# Reading a Minibinder's Interface on a Bacteroidota HIRAN Domain

One arginine gives this site its character. It sits on a target helix beside lysine, valine and methionine, and in the starting model two binder aspartates form salt bridges with it. The target is a HIRAN domain-containing protein from Bacteroidota, and the binder is a small protein of three helices. All structures and outcomes here are computed, not measured, so real binding could turn out differently.

Target sequence: MNRTHFFKYLFLGLTGLMFFRKSRGNAQDKRCEIRLCSPFVAGFQYYDGFDVRHLLCTDDLLFLKREPANARDCYAIEVFQGEAKLGYLPRDENKVVARMMDQGVKVKARIVDIDQEESYYHKIKMKVFYEI

Starting binder sequence: SDEEALEAAKEALMKEMAKAIEGYIKTFVRMVNEFPTITDDDIDQFIKIVPDMFQVVKDAPDLSPEESAKRFQKEEKKMIDHFKMLIERAKASQ

The arginine is target Arg99, held by binder Asp40 and Asp44 on helix 2. Nearby, binder helix 1 runs past target Lys95 and Val96 and reaches the strand residues Ile34 to Leu36. Binder helix 3 lies along the target's greasy N-terminal helix, near Phe7, Leu10 and Leu14. Each design below is compared with the current lead, which at first is the starting binder.

## 1. Positions 32 and 83

Q: What happens with aspartate in place of Val32 on helix 1 and leucine in place of Phe83 on helix 3?

A: The calculation sees little difference, so the starting binder remains the current lead. Val32 packs against target Lys95, and Asp32 forms a salt bridge with it instead. Leu83 keeps the contact Phe83 has with target Leu14. The pose shifts, and Asp40 loses its hydrogen bond to target Tyr75. The new charge pairing may be offset by such losses.

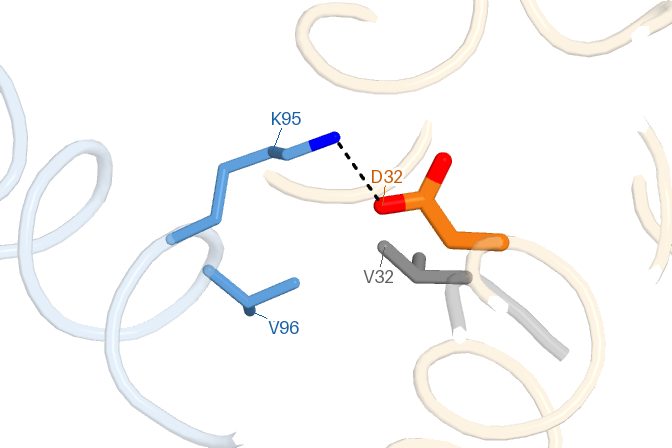
Aspartate in place of Val32, with the old side chain in gray, the new one in orange and target Lys95 and Val96 in blue. Here and below, any dashes link polar atoms that lie close in one sampled model; the description keeps to bonds found in a majority of the models.

## 2. Positions 29 and 83

Q: How does the binder fare with asparagine in place of Val29 on helix 1 and methionine in place of Phe83 on helix 3?

A: This pair is favored by the calculation and becomes the current lead. Val29 packs on target Val96, whereas the Asn29 side chain hydrogen-bonds to the backbone of target Asp92. Neighboring Asn33 also packs on Asp92. Met83 has no steady contact, where Phe83 touches target Leu14. A polar side chain may suit the exposed backbone here, but the mutations come together and neither can be credited alone.

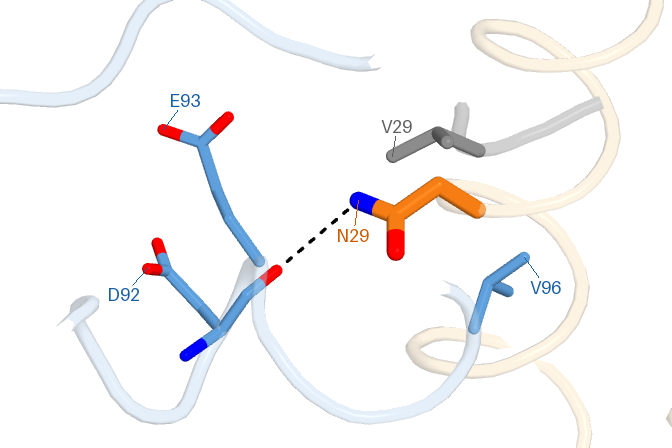
Asparagine in place of Val29, near target Asp92, Glu93 and Val96.

## 3. Positions 54 and 69

Q: What is the effect of tyrosine in place of Phe54 on helix 2 and tryptophan in place of Ala69 on helix 3?

A: The pair is strongly disfavored by the calculation, and the current lead stays. Phe54 packs on target Ile34, Tyr130 and Ile132; Tyr54 keeps the two isoleucines but loses Tyr130. Position 69 has no steady target contact before or after. The pose shifts, and Glu22 and Val50 lose packing on Ile34 and Met100. Tyrosine's added hydroxyl may fit poorly at this greasy spot, though the bulky Trp69 could equally be at fault.

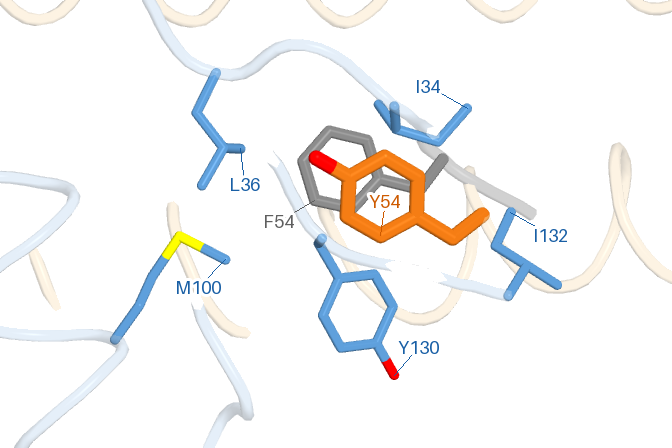
Tyrosine in place of Phe54, with target Ile34, Leu36, Met100, Tyr130 and Ile132.

## 4. Positions 11 and 40

Q: Does the binder change much with isoleucine in place of Glu11 on helix 1 and methionine in place of Asp40 on helix 2?

A: No, it is expected to perform about as well as the current lead, which is kept. Asp40 has a salt bridge with target Arg99 and a hydrogen bond to target Tyr75. Met40 gives up both but still packs on the same two residues. Position 11 has no steady target contact either way. The retained packing may make up for the lost charge pairing.

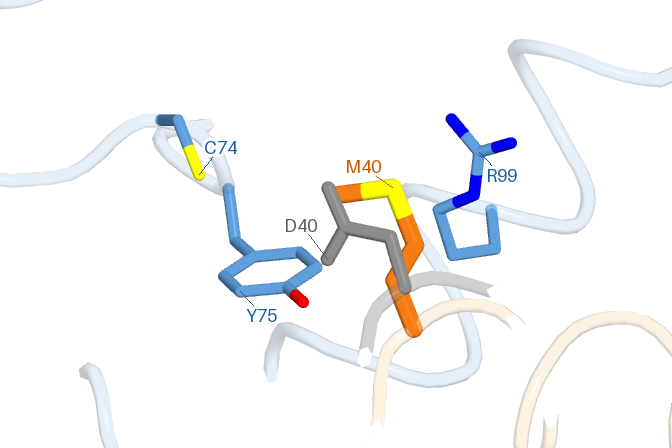
Methionine in place of Asp40, with target Cys74, Tyr75 and Arg99.

## 5. Position 44

Q: What does serine in place of Asp44, on helix 2, do by itself?

A: It is predicted to be roughly neutral, and the current lead does not change. Asp44 pairs its charge with target Arg99 and hydrogen-bonds to target Gln103. The shorter, uncharged Ser44 only grazes them. As the pose shifts, Ile25 gains packing on target Met100 and Ile47 on target Val96, while Asp40 and Ile43 lose some. The gains elsewhere may cover the loss of a salt bridge.

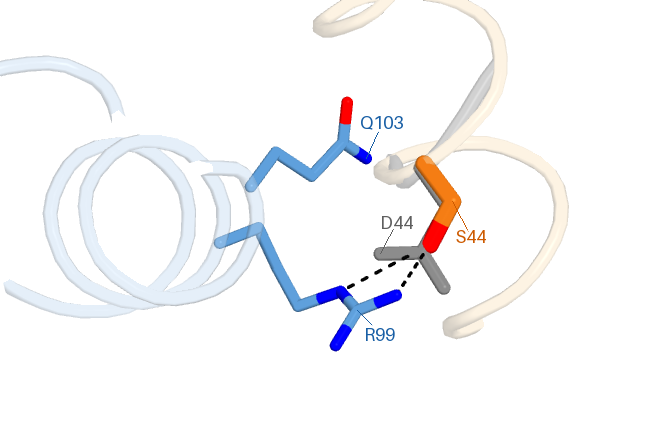
Serine in place of Asp44, with the old binder laid onto the new pose and target Arg99 and Gln103 shown.

## 6. Positions 31 and 32

Q: How does helix 1 cope with serine in place of Met31 and asparagine in place of Val32?

A: Badly, by this calculation: the pair is expected to hurt a great deal and is not carried forward. Val32 packs on target Lys95, but Asn32 and Ser31 make only marginal contact with it. Met31 has no steady contact in the current lead. The pose shifts, costing Asn33 its hydrogen bond to the backbone of Asp92, though Glu22 gains a salt bridge with target Arg35. Replacing two greasy side chains with small polar ones may weaken the helix's hold, but the mutations are not separated.

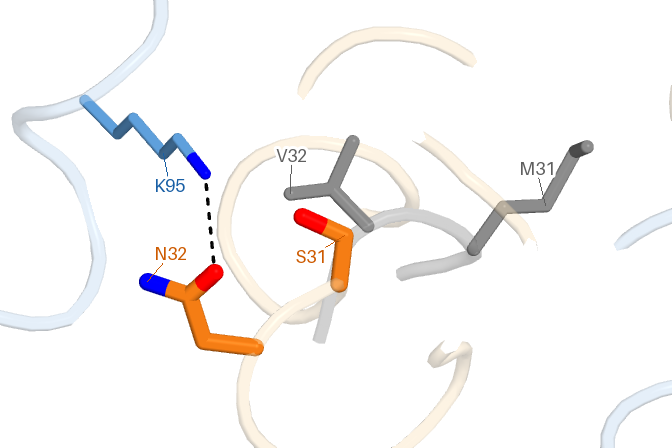
Serine in place of Met31 and asparagine in place of Val32, with the old binder laid onto the new pose and target Lys95 shown.

## 7. Position 30

Q: What follows from glutamate in place of Arg30, a reversal of charge on helix 1?

A: Almost nothing, according to the calculation, and the current lead remains. Arg30 just reaches target Phe6, and Glu30 just reaches target Lys8 and Tyr9. The pose shifts, and Ile87 and Lys91 on helix 3 lose packing on target Leu10 and Phe7. With such weak contact before and after, the charge at this position may matter little.

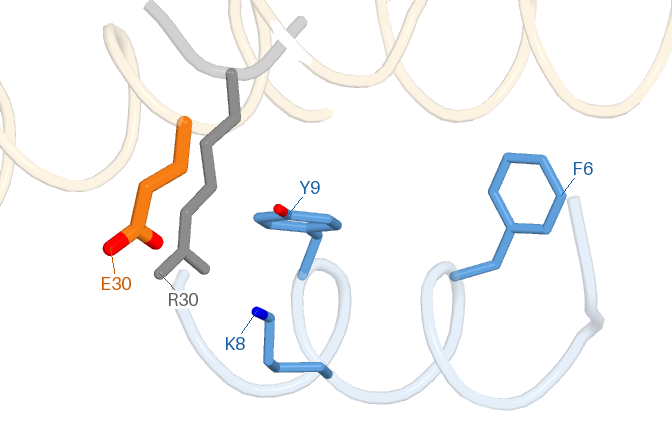
Glutamate in place of Arg30, with target Phe6, Lys8 and Tyr9.

## 8. Position 51

Q: What does glutamine in place of Pro51, in the middle of helix 2, change?

A: It is expected to help, and this design becomes the current lead. Pro51 has no steady target contact, and Gln51 comes only marginally close to target Gln103 and Val105. The pose shifts, so that Phe46 gains packing on target Val96 while Val50 loses Met100. These contacts hardly explain the gain. Glutamine generally suits a helix better than proline, which may be part of the reason.

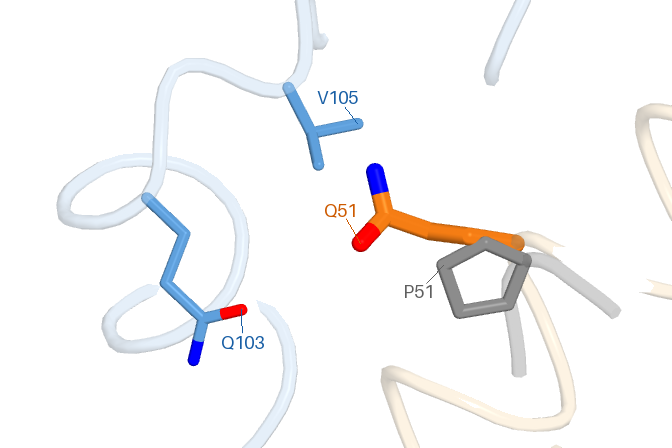
Glutamine in place of Pro51, with target Gln103 and Val105.

## 9. Positions 16 and 87

Q: What is predicted for lysine in place of Glu16 on helix 1 and threonine in place of Ile87 on helix 3?

A: The pair ranks level with the current lead and is not adopted. Glu16 packs on target Lys22 and hydrogen-bonds to the backbone of target Ser23; Lys16 keeps neither. Ile87 lies at the margin of target Leu10 and Leu14, and Thr87 has no steady contact. Lysine's positive charge probably suits Lys22 poorly, yet the contacts do not explain why losing them costs so little.

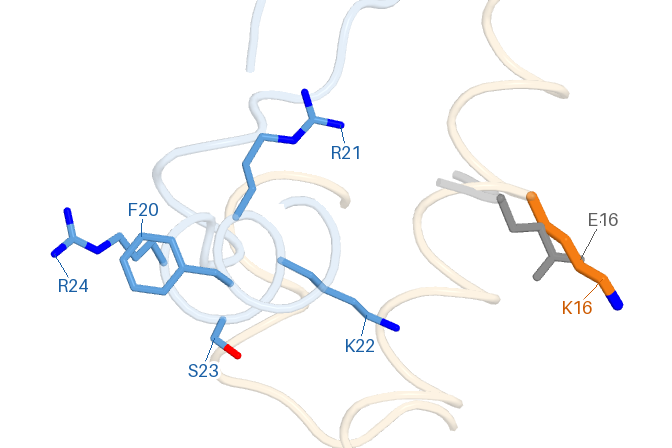
Lysine in place of Glu16, with target Phe20, Arg21, Lys22, Ser23 and Arg24.

## 10. Position 76

Q: Can glutamine in place of Glu76, on helix 3, make use of the target nearby?

A: It finds new contacts, but only after a verdict of no real change, so the current lead stands. Glu76 has no steady target contact. Gln76 hydrogen-bonds to the backbone of target Leu17 and packs on target Phe20. These additions may sit at the edge of the interface, where they add little.

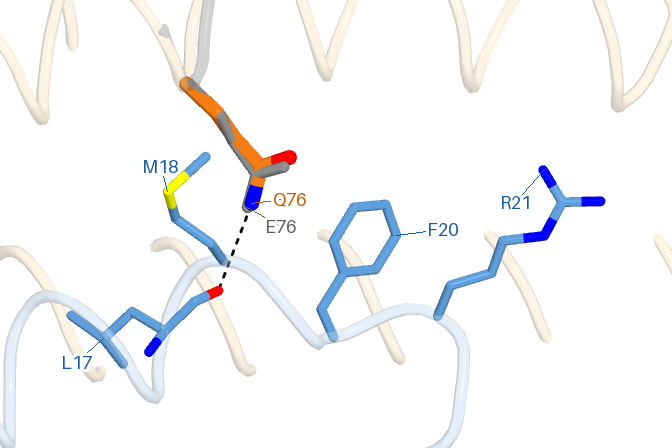
Glutamine in place of Glu76, with target Leu17, Met18, Phe20 and Arg21.

## 11. Positions 18 and 80

Q: How does the binder respond to tyrosine in place of Ala18 on helix 1 and serine in place of Ile80 on helix 3?

A: The calculation neither favors nor disfavors the pair, and the current lead is retained. Ala18 packs on target Ile34. The larger Tyr18 keeps that contact, adds Arg31 and Glu33, and hydrogen-bonds to the backbone of Arg31. Ile80 packs on target Leu14, while Ser80 packs on Met18 instead. Tyrosine's extra reach may be balanced by the loss of a greasy side chain at position 80.

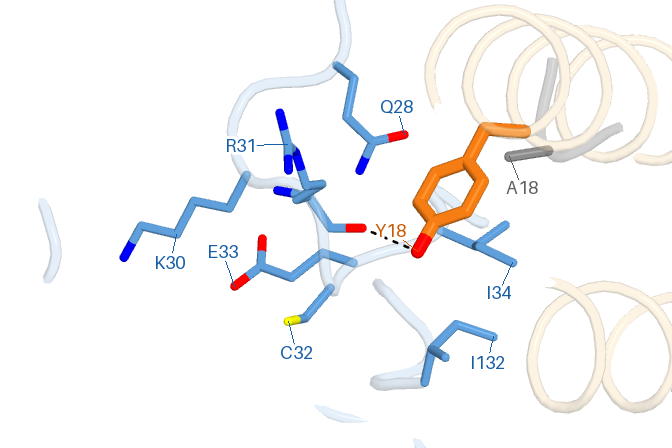
Tyrosine in place of Ala18, with target Gln28, Lys30, Arg31, Cys32, Glu33, Ile34 and Ile132.

## 12. Position 16

Q: What happens with arginine in place of Glu16, with nothing else altered?

A: Little is expected to change, and the current lead keeps its place. Glu16's contacts with target Lys22 and the backbone of Ser23 disappear. Arg16 packs on target Phe19 instead, and binder Met17 and Phe72 gain contact with that phenylalanine too. The new packing may compensate for the lost charge attraction.

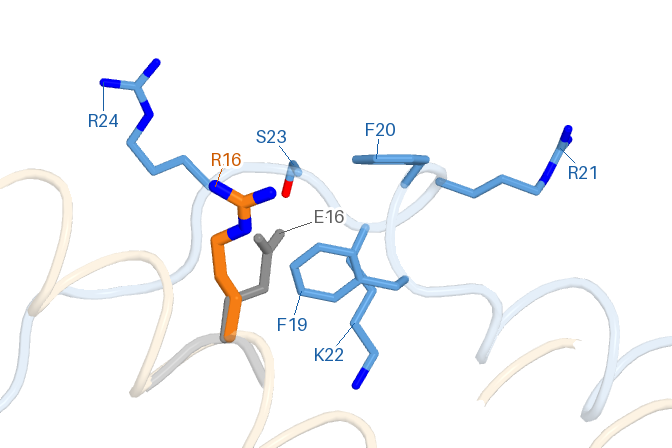
Arginine in place of Glu16, with target Phe19, Phe20, Arg21, Lys22, Ser23 and Arg24.

## 13. Positions 28 and 76

Q: What do tyrosine in place of Phe28 on helix 1 and aspartate in place of Glu76 on helix 3 do together?

A: They are predicted to leave the binder about where it was, and neither is carried forward. Phe28 packs on target Val96, but Tyr28 only skims it. Position 76 has no steady target contact with either acid. Tyrosine keeps the aromatic ring, which may be why the weaker contact is tolerated.

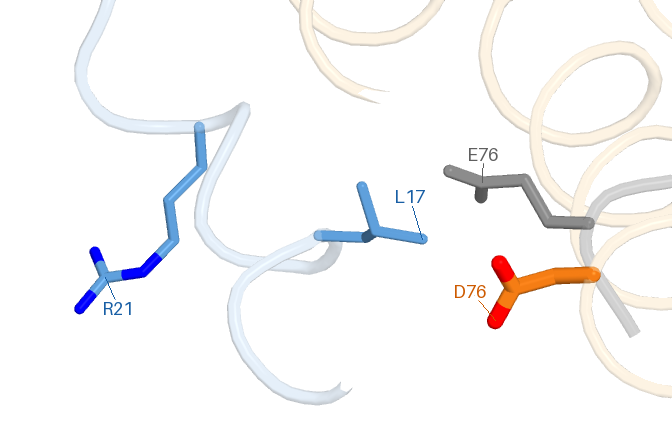
Aspartate in place of Glu76, with target Leu17 and Arg21.

## 14. Positions 11 and 76

Q: What if two acids go, with valine in place of Glu11 on helix 1 and alanine in place of Glu76 on helix 3?

A: The calculation rates this design on a par with the current lead, which stays. Neither position has a steady target contact before or after, although the pose shifts. Side chains that do not engage the target may simply have little influence on binding.

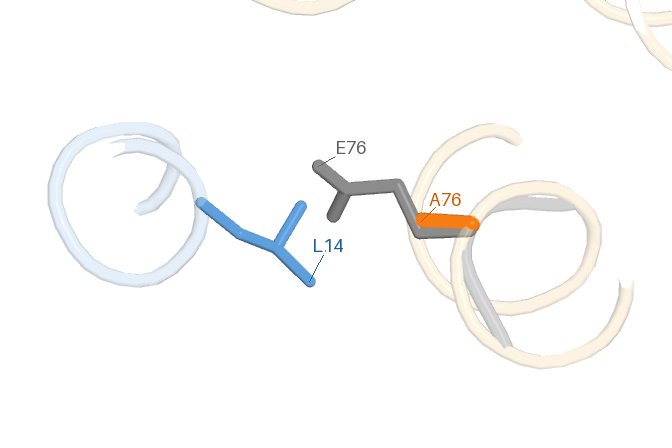
Alanine in place of Glu76, with the old binder laid onto the new pose and target Leu14 shown.

## 15. Positions 32 and 44

Q: How does methionine in place of Val32 on helix 1 combine with glycine in place of Asp44 on helix 2?

A: The combination is disfavored by the calculation, and the current lead is kept. Met32 still packs on target Lys95 and adds Val96. Gly44, with no side chain to offer, loses the salt bridge with target Arg99 and the hydrogen bond to Gln103. Ile43 also loses Val96. Glycine's flexibility may loosen helix 2, but the culprit is not isolated.

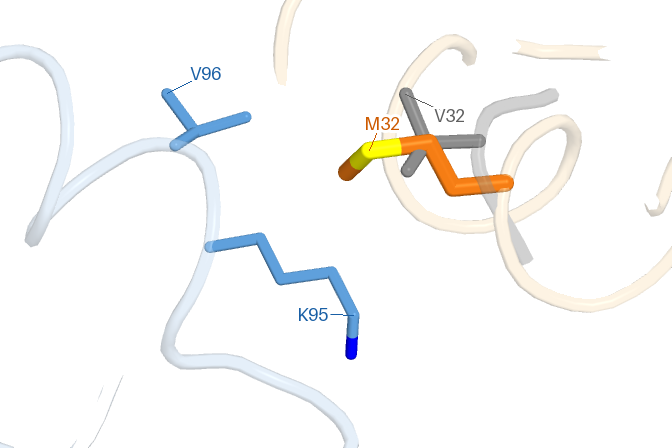
Methionine in place of Val32, with target Lys95 and Val96.

## 16. Position 31

Q: What does aspartate in place of Met31, on helix 1, do alone?

A: It is expected to be close to neutral, so the current lead goes on unchanged. Met31 packs on target Leu10, while the charged Asp31 has no steady target contact, and the pose shifts. Aspartate is a poor match for a greasy leucine, so the contacts do not explain why the loss goes unpunished.

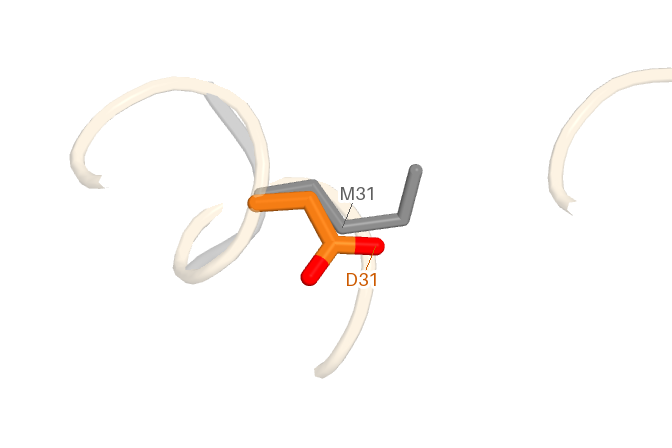
Aspartate in place of Met31, with the old binder laid onto the new pose and no target residue close enough to be drawn.

## 17. Positions 21 and 91

Q: What is the result of glycine in place of Ile21 on helix 1 and glutamine in place of Lys91 on helix 3?

A: The prediction is again near parity, and the current lead is not replaced. Ile21 loses its packing on target Ile34, and Lys91 its packing on target Phe7. With the pose shifted, Ala18 and Glu22 also let go of Ile34, and Phe54 of Tyr130. Removing a large greasy side chain would normally be expected to cost something; the contacts do not show what makes up for it.

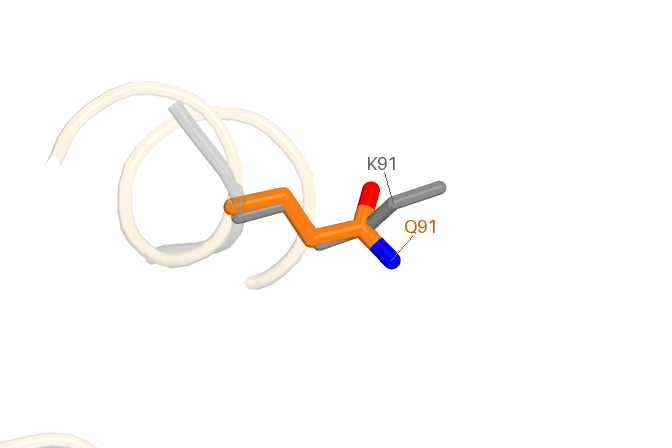
Glutamine in place of Lys91, with the old binder laid onto the new pose and no target residue close enough to be drawn.

## 18. Positions 30 and 34

Q: Where does the end of helix 1 settle with leucine in place of Arg30 and aspartate in place of Glu34?

A: It settles around target Tyr9, with no meaningful gain or loss predicted, and the current lead holds. Arg30 barely meets Phe6 and Tyr9; Leu30 packs on Tyr9, and its backbone hydrogen-bonds there. Glu34 packs on Phe6, with a backbone hydrogen bond to Arg3, while Asp34 packs on and hydrogen-bonds to Tyr9. One set of contacts may simply replace another of similar worth.

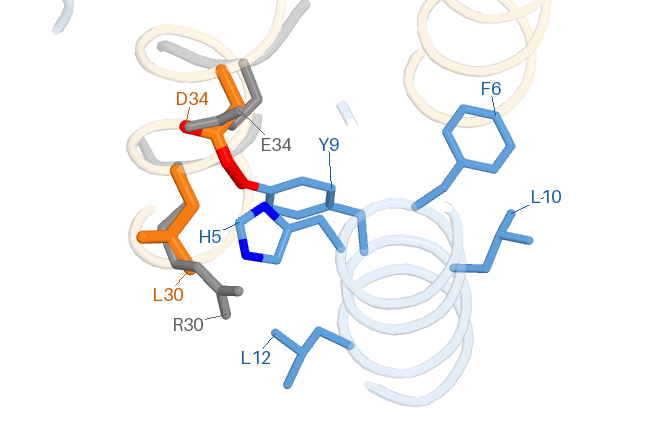
Leucine in place of Arg30 and aspartate in place of Glu34, with target His5, Phe6, Tyr9, Leu10 and Leu12.

## The final lead

The best design overall carries asparagine in place of Val29, methionine in place of Phe83 and glutamine in place of Pro51. The calculation favors it strongly over the starting binder, and its modelled interface is confident. There, the Asn29 side chain hydrogen-bonds to the backbone of target Leu36 rather than Asp92, so its exact partner is uncertain.

Final binder sequence: SDEEALEAAKEALMKEMAKAIEGYIKTFNRMVNEFPTITDDDIDQFIKIVQDMFQVVKDAPDLSPEESAKRFQKEEKKMIDHMKMLIERAKASQ

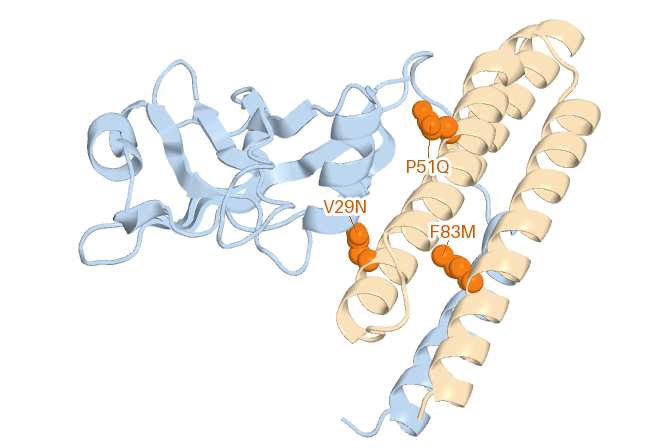
The whole final complex, with the target in pale blue, the binder in pale orange and the side chains that differ from the start as orange spheres.

## What this target wants from a binder

The predictions favor a largely greasy interface with polar groups at chosen points. On helix 2, they favor keeping Phe54 against target Ile34 and Tyr130, and avoiding tyrosine there together with Trp69. On helix 1, they support a greasy Val32 beside Lys95 and warn against the Ser31 and Asn32 pair. Asp31 alone is tolerated, and so is Asp32 alongside Leu83, so polarity by itself is not the problem.

Asparagine at position 29, next to exposed target backbone, is favored in company with Met83. Glutamine at position 51 is the clearest lesson, because it is tested alone, though its contacts explain little.

Around target Arg99, acids at positions 40 and 44 make sensible partners, but neither looks indispensable: Ser44 alone and Met40 with Ile11 are both tolerated. Gly44 with Met32 is best avoided.

Positions 11, 16, 30 and 76 look permissive in every variant tried, even where new contacts form. The broader lesson is that a new contact is not in itself a predicted improvement.